User: An arginine sits on a strand of my target, a DUF5622 domain-containing protein from Acidilobales, with a nanobody's aspartates gathered around it. How does this interface fit together?

Target: MGDRRNKVVFIFMGKGKGYLKVRLFRKRKEEDPDRVVVLGKVEKPLPGYQVIRLEELEAAVREKLEKA

Starting nanobody: EVQLVESGGGLVQAGDSLRLSCTASGRTSNRFVTAWFRQAPGKEREFVSVIFWDDGDTDYADSVRGRFSISADSAKNTVYLQMNSLKPEDTAVYYCAVDLRGRVYSVDNFRDYDHWGQGTQVTVSS

Computed backbone of the complex, before any changes:
């Protein structure tokens, strides 16, 4: 049974920049830019979902998301 | 090489349902996602729904969430879009698209997909 809260996270993009809703492939290495796929942009995360700050991500992943 | 053929479009009334099919032929072993997009006259292609082949997970544009459902039958190499409670604003040409190279960065960016079908027209009258 897959829980979407284990697969989908929200990335805080910075003050005034909102969030990205992201499918996170947790089995891929943290530095692998392909471990994230953007599902959309939102102003607020959904309740109960993990929120990750952009600066907490490995550089290659962060750079991929900054281009969204 | 892969070819995609959409079918199931037509003219229906508001509130009706339709089921679209996207059948793939050719080499499909590297599929990462299959998605539905739609394009209304005068607009760019917009994302409708996606299915991830690794685990069957799905997602939807907010405008169709709760009304549309994407599914797959891997034995038939076919992805379906069940469209319920159709509205006139759902009128568009519907396209399926696949990512064979793992290059989809954002599921809603049509430029990330490398293979497209020819489309099937859906027209919803009031």
């Amino acid at each position: 049974m897959g829980d979407r809260r284990n697969k989908v996270v929200f990335i805080f993009m910075g003050k005034g920049k909102g969030y990205l809703k992201v499918r996170l492939f947790r089995k891929r290495k943290e530095e692998d830019p392909d471990r994230v796929v953007v599902l959309g942009k939102v102003e607020k995360p959904l309740p109960g979902y993990q929120v990750i700050r952009l600066e907490e991500l490995e550089a290659a992943v962060r750079e991929k998301l900054e281009k969204a | 090489e892969v070819q995609l053929v959409e079918s199931g479009g037509g003219l229906v009334q508001a509130g009706d349902s339709l089921r679209l099919s996207c059948t793939a032929s050719g080499r499909t072993s590297n599929r990462f996602v299959t998605a539905w997009f739609r394009q209304a006259p005068g607009k760019e292609r917009e994302f409708v729904s996606v299915i991830f082949w690794d685990d069957g997970d799905t997602d939807y544009a907010d405008s169709v969430r709760g009304r549309f459902s994407i599914s797959a039958d891997s034995a038939k190499n076919t992805v379906y879009l069940q469209m319920n409670s159709l509205k006139p604003e759902d009128t568009a040409v519907y396209y399926c698209a696949v990512d064979l190279r793992g290059r989809v960065y954002s599921v809603d960016n049509f430029r990330d997909y490398d293979h497209w079908g020819q489309g099937t027209q859906v027209t919803v009258s009031s």

Reply: That is target Arg23. The binder's CDR2 loop faces it and its basic neighbours, while CDR3 pairs backbone to backbone with target Val38. All structures and outcomes here are computed predictions, and none comes from an assay. Numbering is sequential along each chain, not an antibody scheme. Each variant is built on and compared with the reference, the best design so far.

User: Binder Phe32, in CDR1, rests against target Phe25 and Val37. Would Phe32→Leu strengthen the modelled grip?

Reply: No, predicted binding stays roughly where it was. Leucine reaches Phe25 but not Val37, and binder Arg103 gains a salt bridge to target Asp34, perhaps offsetting the loss. Phe32 stays.

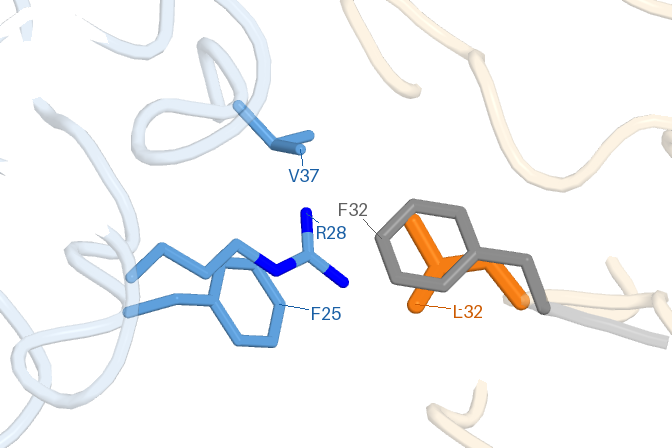
Phe32→Leu near target Phe25, Arg28 and Val37, with the old side chain gray, the new one orange and target residues blue. Here and below, any dashes link polar atoms that lie close in one sampled model; a bond that most other predictions lack is treated as absent in the text.

User: In CDR3, binder Ser106 touches target Val38 and hydrogen-bonds to its backbone. Is Ser106→Phe predicted to bind more strongly?

Reply: No, it appears to bind far more weakly, and no reliable arrangement emerges. The ring may be hard to accommodate in the loop as it stands.

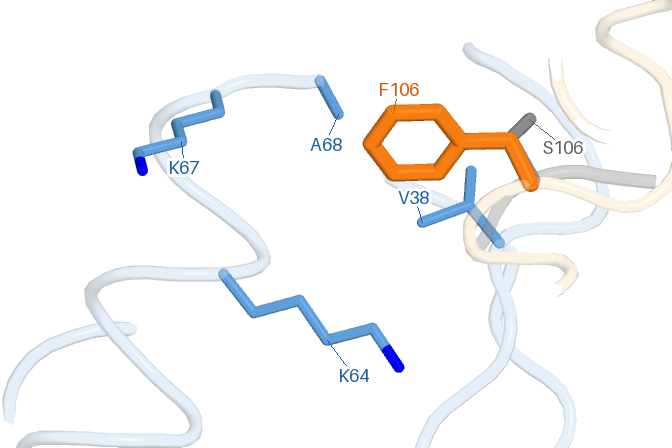
Ser106→Phe laid onto the earlier design's pose, near target Val38, Lys64 and Ala68.

User: Binder Tyr105 pairs backbones with target Val38, touches Val38, Lys64, Leu65 and Ala68, and hydrogen-bonds to the Lys64 and Leu65 backbones. Should Tyr105→Trp be considered a downgrade?

Reply: No, it is predicted to be a lateral move, so tyrosine remains. Tryptophan keeps the backbone pairing and most of the packing, suggesting that the lost bonds to Lys64 and Leu65 matter little.

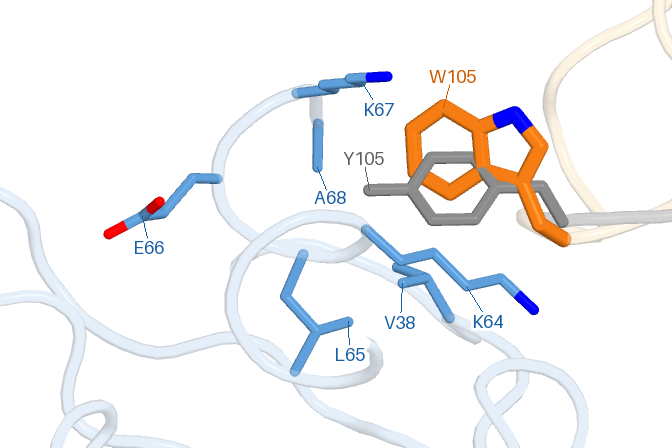
Tyr105→Trp beside target Val38 and Lys64 through Ala68.

User: Does Ser106→Ile, replacing the binder serine that bonds to target Val38, bind more tightly than the reference?

Reply: No, much less tightly, by the prediction. Its placement is uncertain, so I can only suggest that a branched side chain crowds the neighbouring backbone pairing.

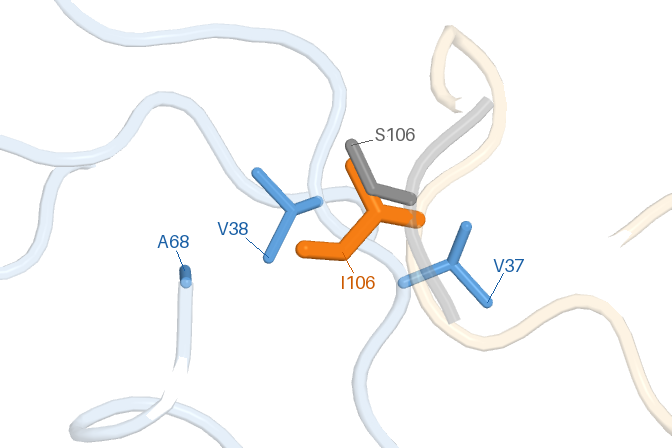
Ser106→Ile laid onto the earlier design's pose, near target Val37, Val38 and Ala68.

User: Binder Asp55, in CDR2, forms salt bridges with target Lys7 and Arg23. Would Asp55→Glu strengthen the grip?

Reply: Yes, it strengthens predicted binding and becomes the reference. Glu55 lies along Lys7 and keeps that bridge, giving up Arg23. Binder Phe32, Phe52 and Asp54 gain contact with target Arg28, Val37 and Phe25 respectively, while binder Asp57 loses its bridge to target Arg4. The longer side chain may let the loop settle more snugly.

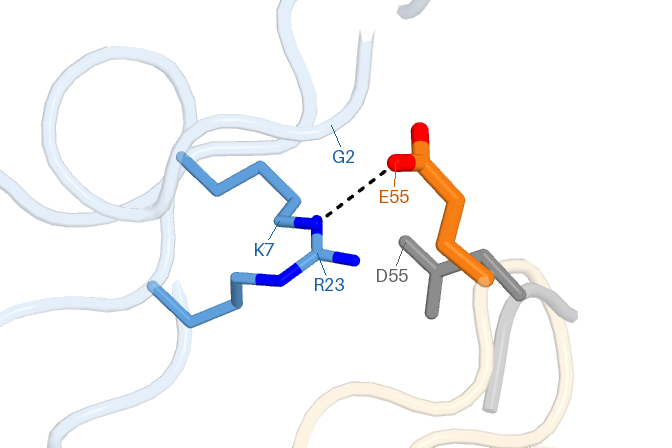
Asp55→Glu with target Gly2, Lys7 and Arg23.

User: Binder Val107, in CDR3, pairs backbones with target Val38 and leans on Leu39. Is Val107→Ser predicted to bind more strongly?

Reply: No, it appears far weaker, with no dependable docking. Serine has the same backbone groups, so the likely loss is the nonpolar side chain against Leu39.

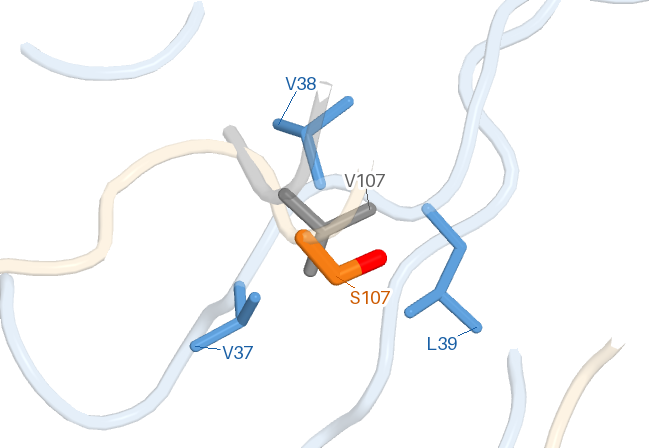
Val107→Ser with target Val37, Val38 and Leu39.

User: Binder Ser106 now simply rests against target Val38. Should Ser106→Gln count as a downgrade?

Reply: No, the prediction is essentially level, and serine stays. Glutamine still touches Val38, though binder Phe32 loses target Arg28. A flexible side chain may find room that phenylalanine and isoleucine cannot, although those edits belong to a different reference.

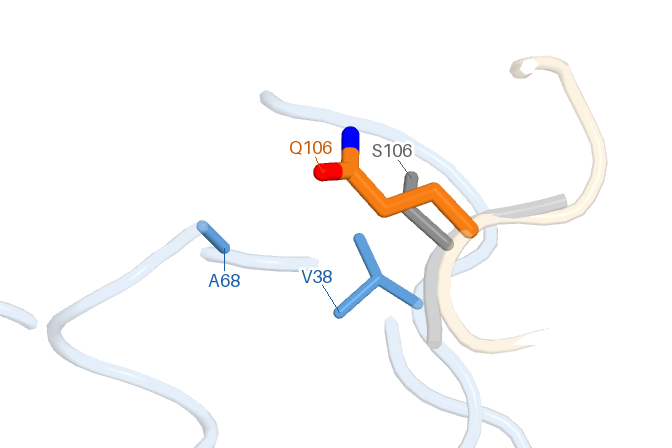
Ser106→Gln with target Val38 and Ala68.

User: Binder Asp59, in CDR2, has a salt bridge to target Lys21. Does the Asp59→Leu variant bind more tightly?

Reply: No, it is expected to bind far less tightly, and its position is unresolved. Leucine is uncharged, which probably leaves Lys21 without a partner, and the binder's own positive Arg65 lies nearby.

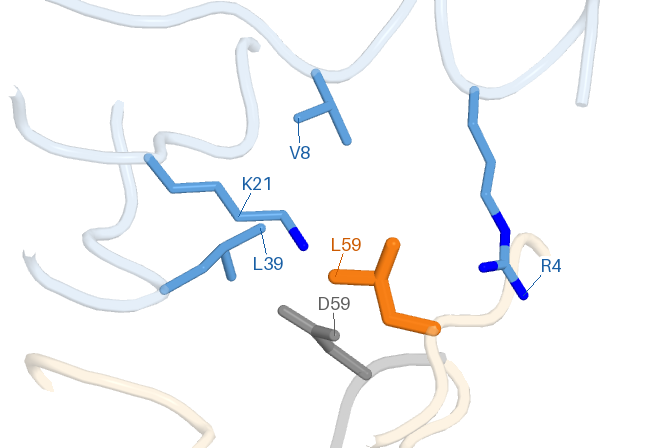
Asp59→Leu with target Arg4, Val8, Lys21 and Leu39.

User: Binder Asp57, also in CDR2, touches target Lys7 and forms a salt bridge with Arg23. Would Asp57→Asn strengthen the grip?

Reply: No, it greatly weakens the predicted grip, leaving no convincing complex. Asparagine is nearly the same shape but neutral, which points to the charge as the important feature.

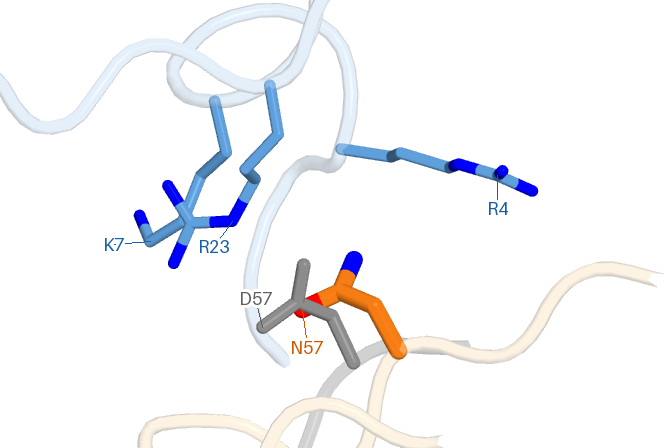
Asp57→Asn with target Arg4, Lys7 and Arg23.

User: Is Asp57→Ser, at that same spot against target Lys7 and Arg23, predicted to bind more strongly?

Reply: No, it appears to bind much more weakly and cannot be placed reliably. A hydroxyl seems no better than an amide at replacing the carboxylate.

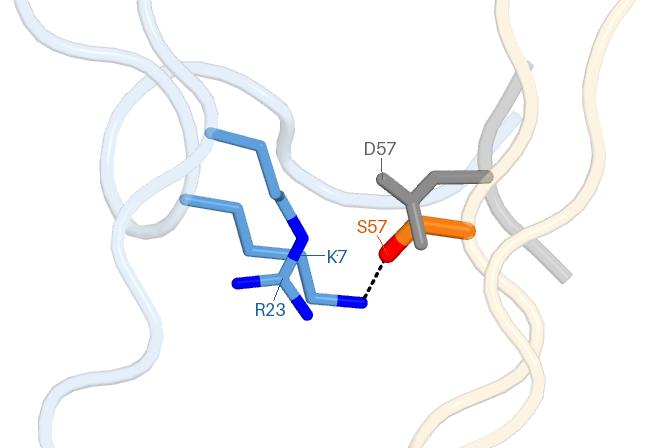
Asp57→Ser with target Lys7 and Arg23.

User: Binder Phe52, in CDR2, nestles among target Arg23, Phe25, Val37 and Leu39. Should Phe52→Leu be considered a downgrade?

Reply: Yes, a large predicted downgrade, with no settled binding mode. Leucine is also hydrophobic, but presumably cannot cover this patch as the broad, flat ring does.

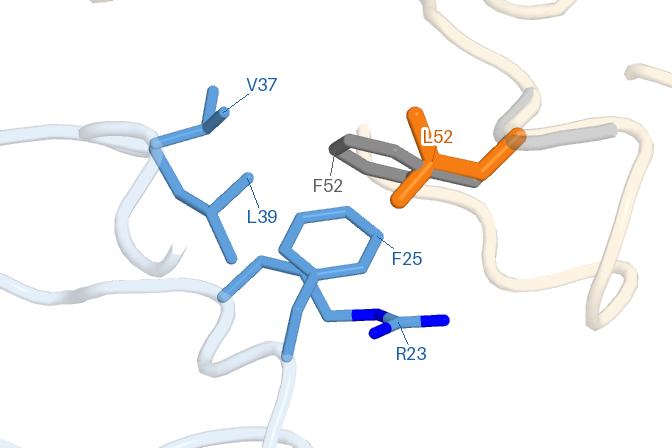
Phe52→Leu laid onto the earlier design's pose, among target Arg23, Phe25, Val37 and Leu39.

User: Binder Tyr105 still pairs with target Val38, and now touches Lys64 and Ala68 and bonds to their backbones. Does Tyr105→Ala bind more tightly?

Reply: Yes, more tightly in the prediction, and Ala105 is carried forward. Only its backbone bond to Val38 remains, and binder Phe32 loses target Arg28. The contacts do not explain the gain; possibly a bulky ring here, whether tyrosine or tryptophan, costs more to accommodate than it returns.

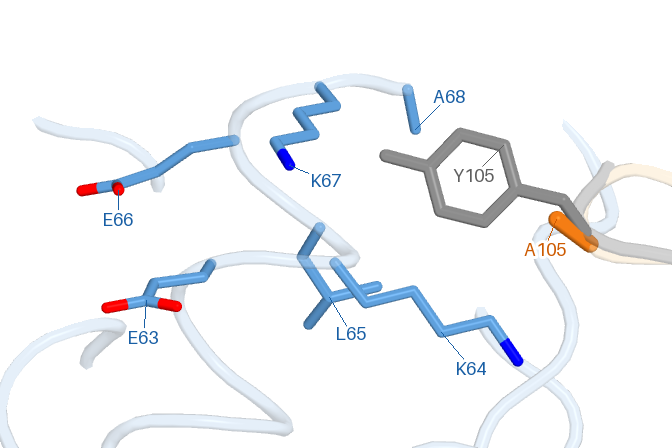
Tyr105→Ala beside target Glu63 through Ala68.

User: In this reference, binder Ser106 only grazes target Val38. Would Ser106→Tyr strengthen the grip?

Reply: No, computed binding stays about the same, and serine is kept. Tyrosine reaches target Val38, Lys41 and Ala68, and binder Phe32 regains target Arg28, without evident benefit. Ala105 may leave room for a ring that the starting loop lacks, but the comparison with Ser106→Phe does not isolate that.

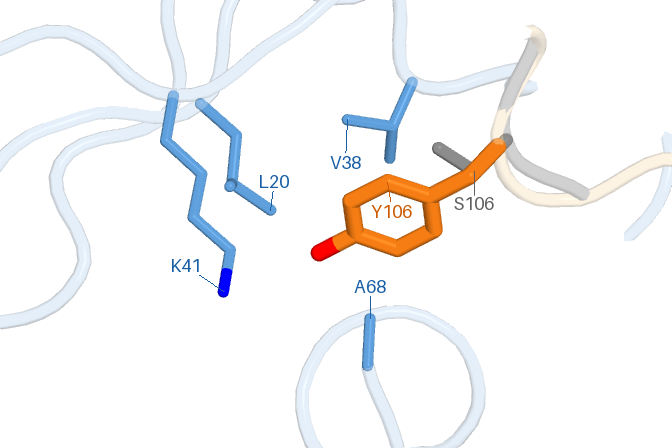
Ser106→Tyr with target Leu20, Val38, Lys41 and Ala68.

User: Binder Asp54, in CDR2, makes a salt bridge with target Arg23 and touches Phe25. Is Asp54→Ser predicted to bind more strongly?

Reply: Yes, it appears to bind more strongly, making it the new reference. Serine only brushes those residues, but binder Glu55 gains a bridge to Arg23, binder Asp57 presses against that arginine, and binder Asp59 bridges to target Arg4. Thinning a crowded acidic cluster may let the remaining charges pair better.

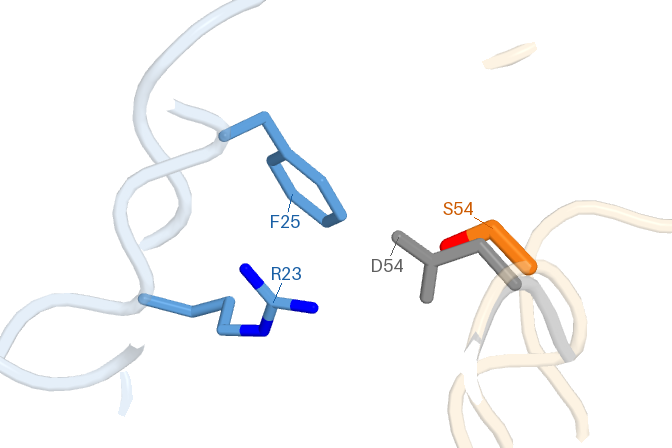
Asp54→Ser with target Arg23 and Phe25.

User: Binder Val107 still pairs with target Val38 and contacts Leu39. Should Val107→Thr count as a downgrade?

Reply: Yes, a predicted downgrade. Threonine keeps those contacts and adds a hydrogen bond to the Val38 backbone. Binder Ser106 settles against Val38, while binder Asp57 loses its packing against target Arg23. Together with serine's larger loss, this suggests that valine's shape helps and polarity hurts here.

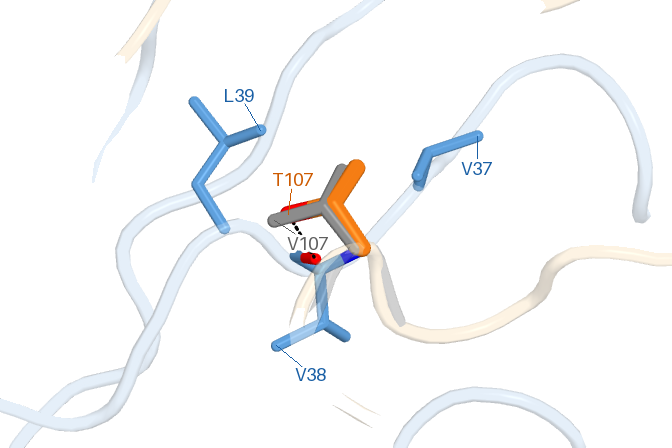
Val107→Thr with target Val37, Val38 and Leu39.

User: Binder Asp57 now lies against target Lys7 and Arg23, bridging to the latter. Does Asp57→Tyr bind more tightly than the reference?

Reply: No, far less tightly, as modelled. Tyrosine instead hydrogen-bonds to target Arg4 and contacts Arg4, Val8 and Leu39. These contacts apparently cannot repay the lost charge, consistent with the asparagine and serine variants.

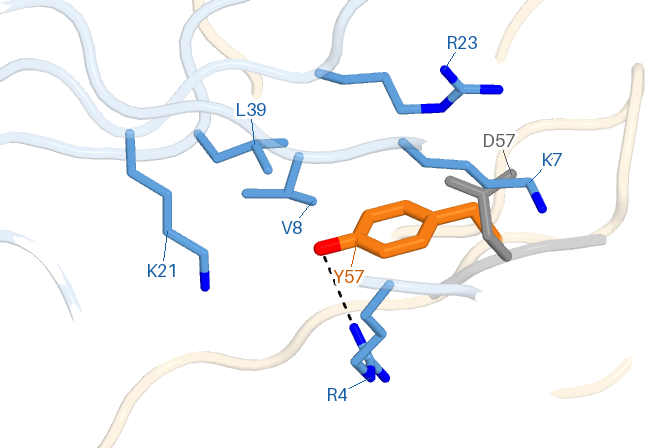
Asp57→Tyr with target Arg4, Lys7, Val8, Arg23 and Leu39.

User: Binder Glu55 runs along target Lys7 and bridges to both Lys7 and Arg23. Would Glu55→Ser strengthen the grip?

Reply: No, the predicted grip weakens sharply, and the binder has no clear position. Serine lacks both reach and charge, and with Asp54 already gone, the loop probably has no acid to spare.

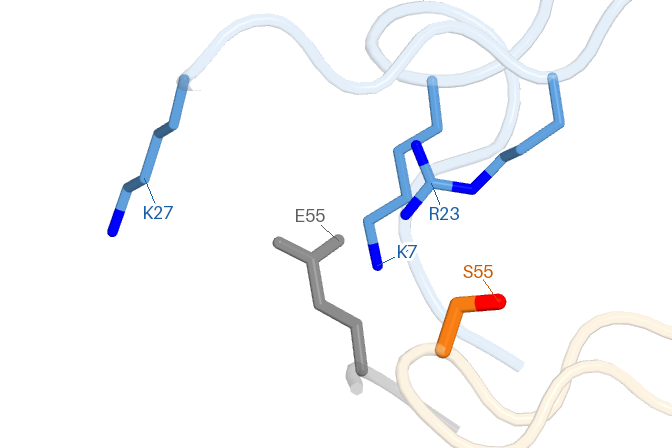
Glu55→Ser with target Lys7, Arg23 and Lys27.

User: Binder Thr58, in CDR2, hydrogen-bonds through its backbone to target Arg4. Is Thr58→Ser predicted to bind more strongly?

Reply: No, it appears comparable, so threonine stays. The bond survives, though binder Asp57 loses its packing against target Arg23. A backbone contact plausibly has little need of threonine's methyl group.

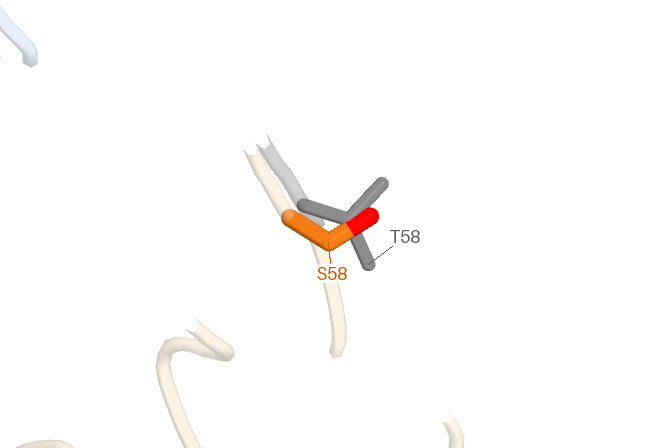
Thr58→Ser, with no target residue close enough to be drawn.

User: Binder Phe52 still sits among target Arg23, Phe25, Val37 and Leu39. Should Phe52→Tyr be considered a downgrade?

Reply: Yes, a large one in the prediction, with no trustworthy fit. The added hydroxyl may clash or be buried without a partner. Since leucine also fares badly, the patch seems to select for phenylalanine's particular shape.

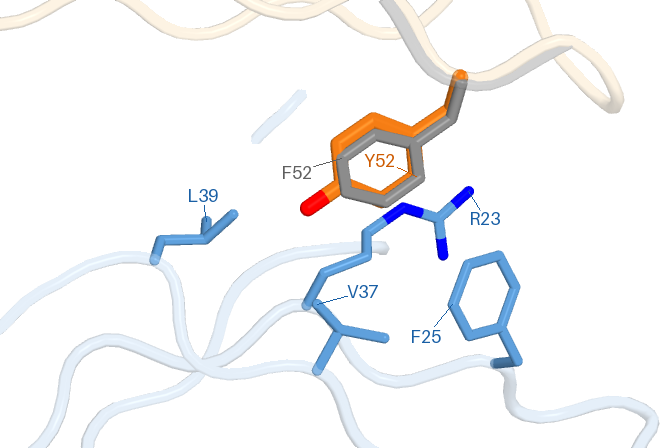
Phe52→Tyr laid onto the earlier design's pose, among target Arg23, Phe25, Val37 and Leu39.

User: Which design comes out best overall?

Reply: The one carrying Asp55→Glu, Tyr105→Ala and Asp54→Ser. It is predicted to bind far better than the start, and its interface is modelled with confidence.

Final nanobody: EVQLVESGGGLVQAGDSLRLSCTASGRTSNRFVTAWFRQAPGKEREFVSVIFWSEGDTDYADSVRGRFSISADSAKNTVYLQMNSLKPEDTAVYYCAVDLRGRVASVDNFRDYDHWGQGTQVTVSS

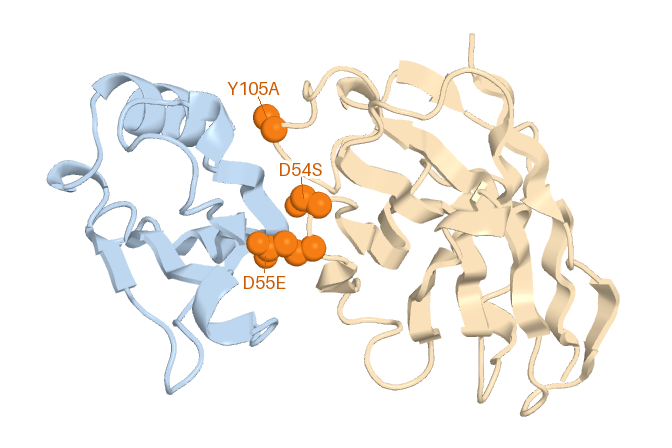
The whole final complex, with the target pale blue, the binder pale orange and the side chains that differ from the start as orange spheres.

User: So what does this target want from a binder?

Reply: The predictions favor well-placed acids around a hydrophobic centre. Binder Glu55 serves target Lys7 and Arg23, binder Asp57 serves Arg23, and binder Asp59 serves target Arg4 and Lys21. Every neutral replacement tried at those positions is very costly, yet position 54 does better with serine, so placement seems to count for more than total charge.

At the centre, they favor binder Phe52 against target Arg23, Phe25, Val37 and Leu39, and nonpolar binder Val107 against Leu39. Binder positions 105 and 107 hold target Val38 through their backbones, with small alanine preferred at 105. Binder positions 32 and 58 tolerate the conservative edits tried, and nothing tried at 106 beats serine.

The predictions argue against neutralizing binder positions 55, 57 or 59, altering the ring at 52, making 107 polar, or putting phenylalanine or isoleucine at 106 in the starting loop. Extra contacts alone are a poor guide to better predicted binding.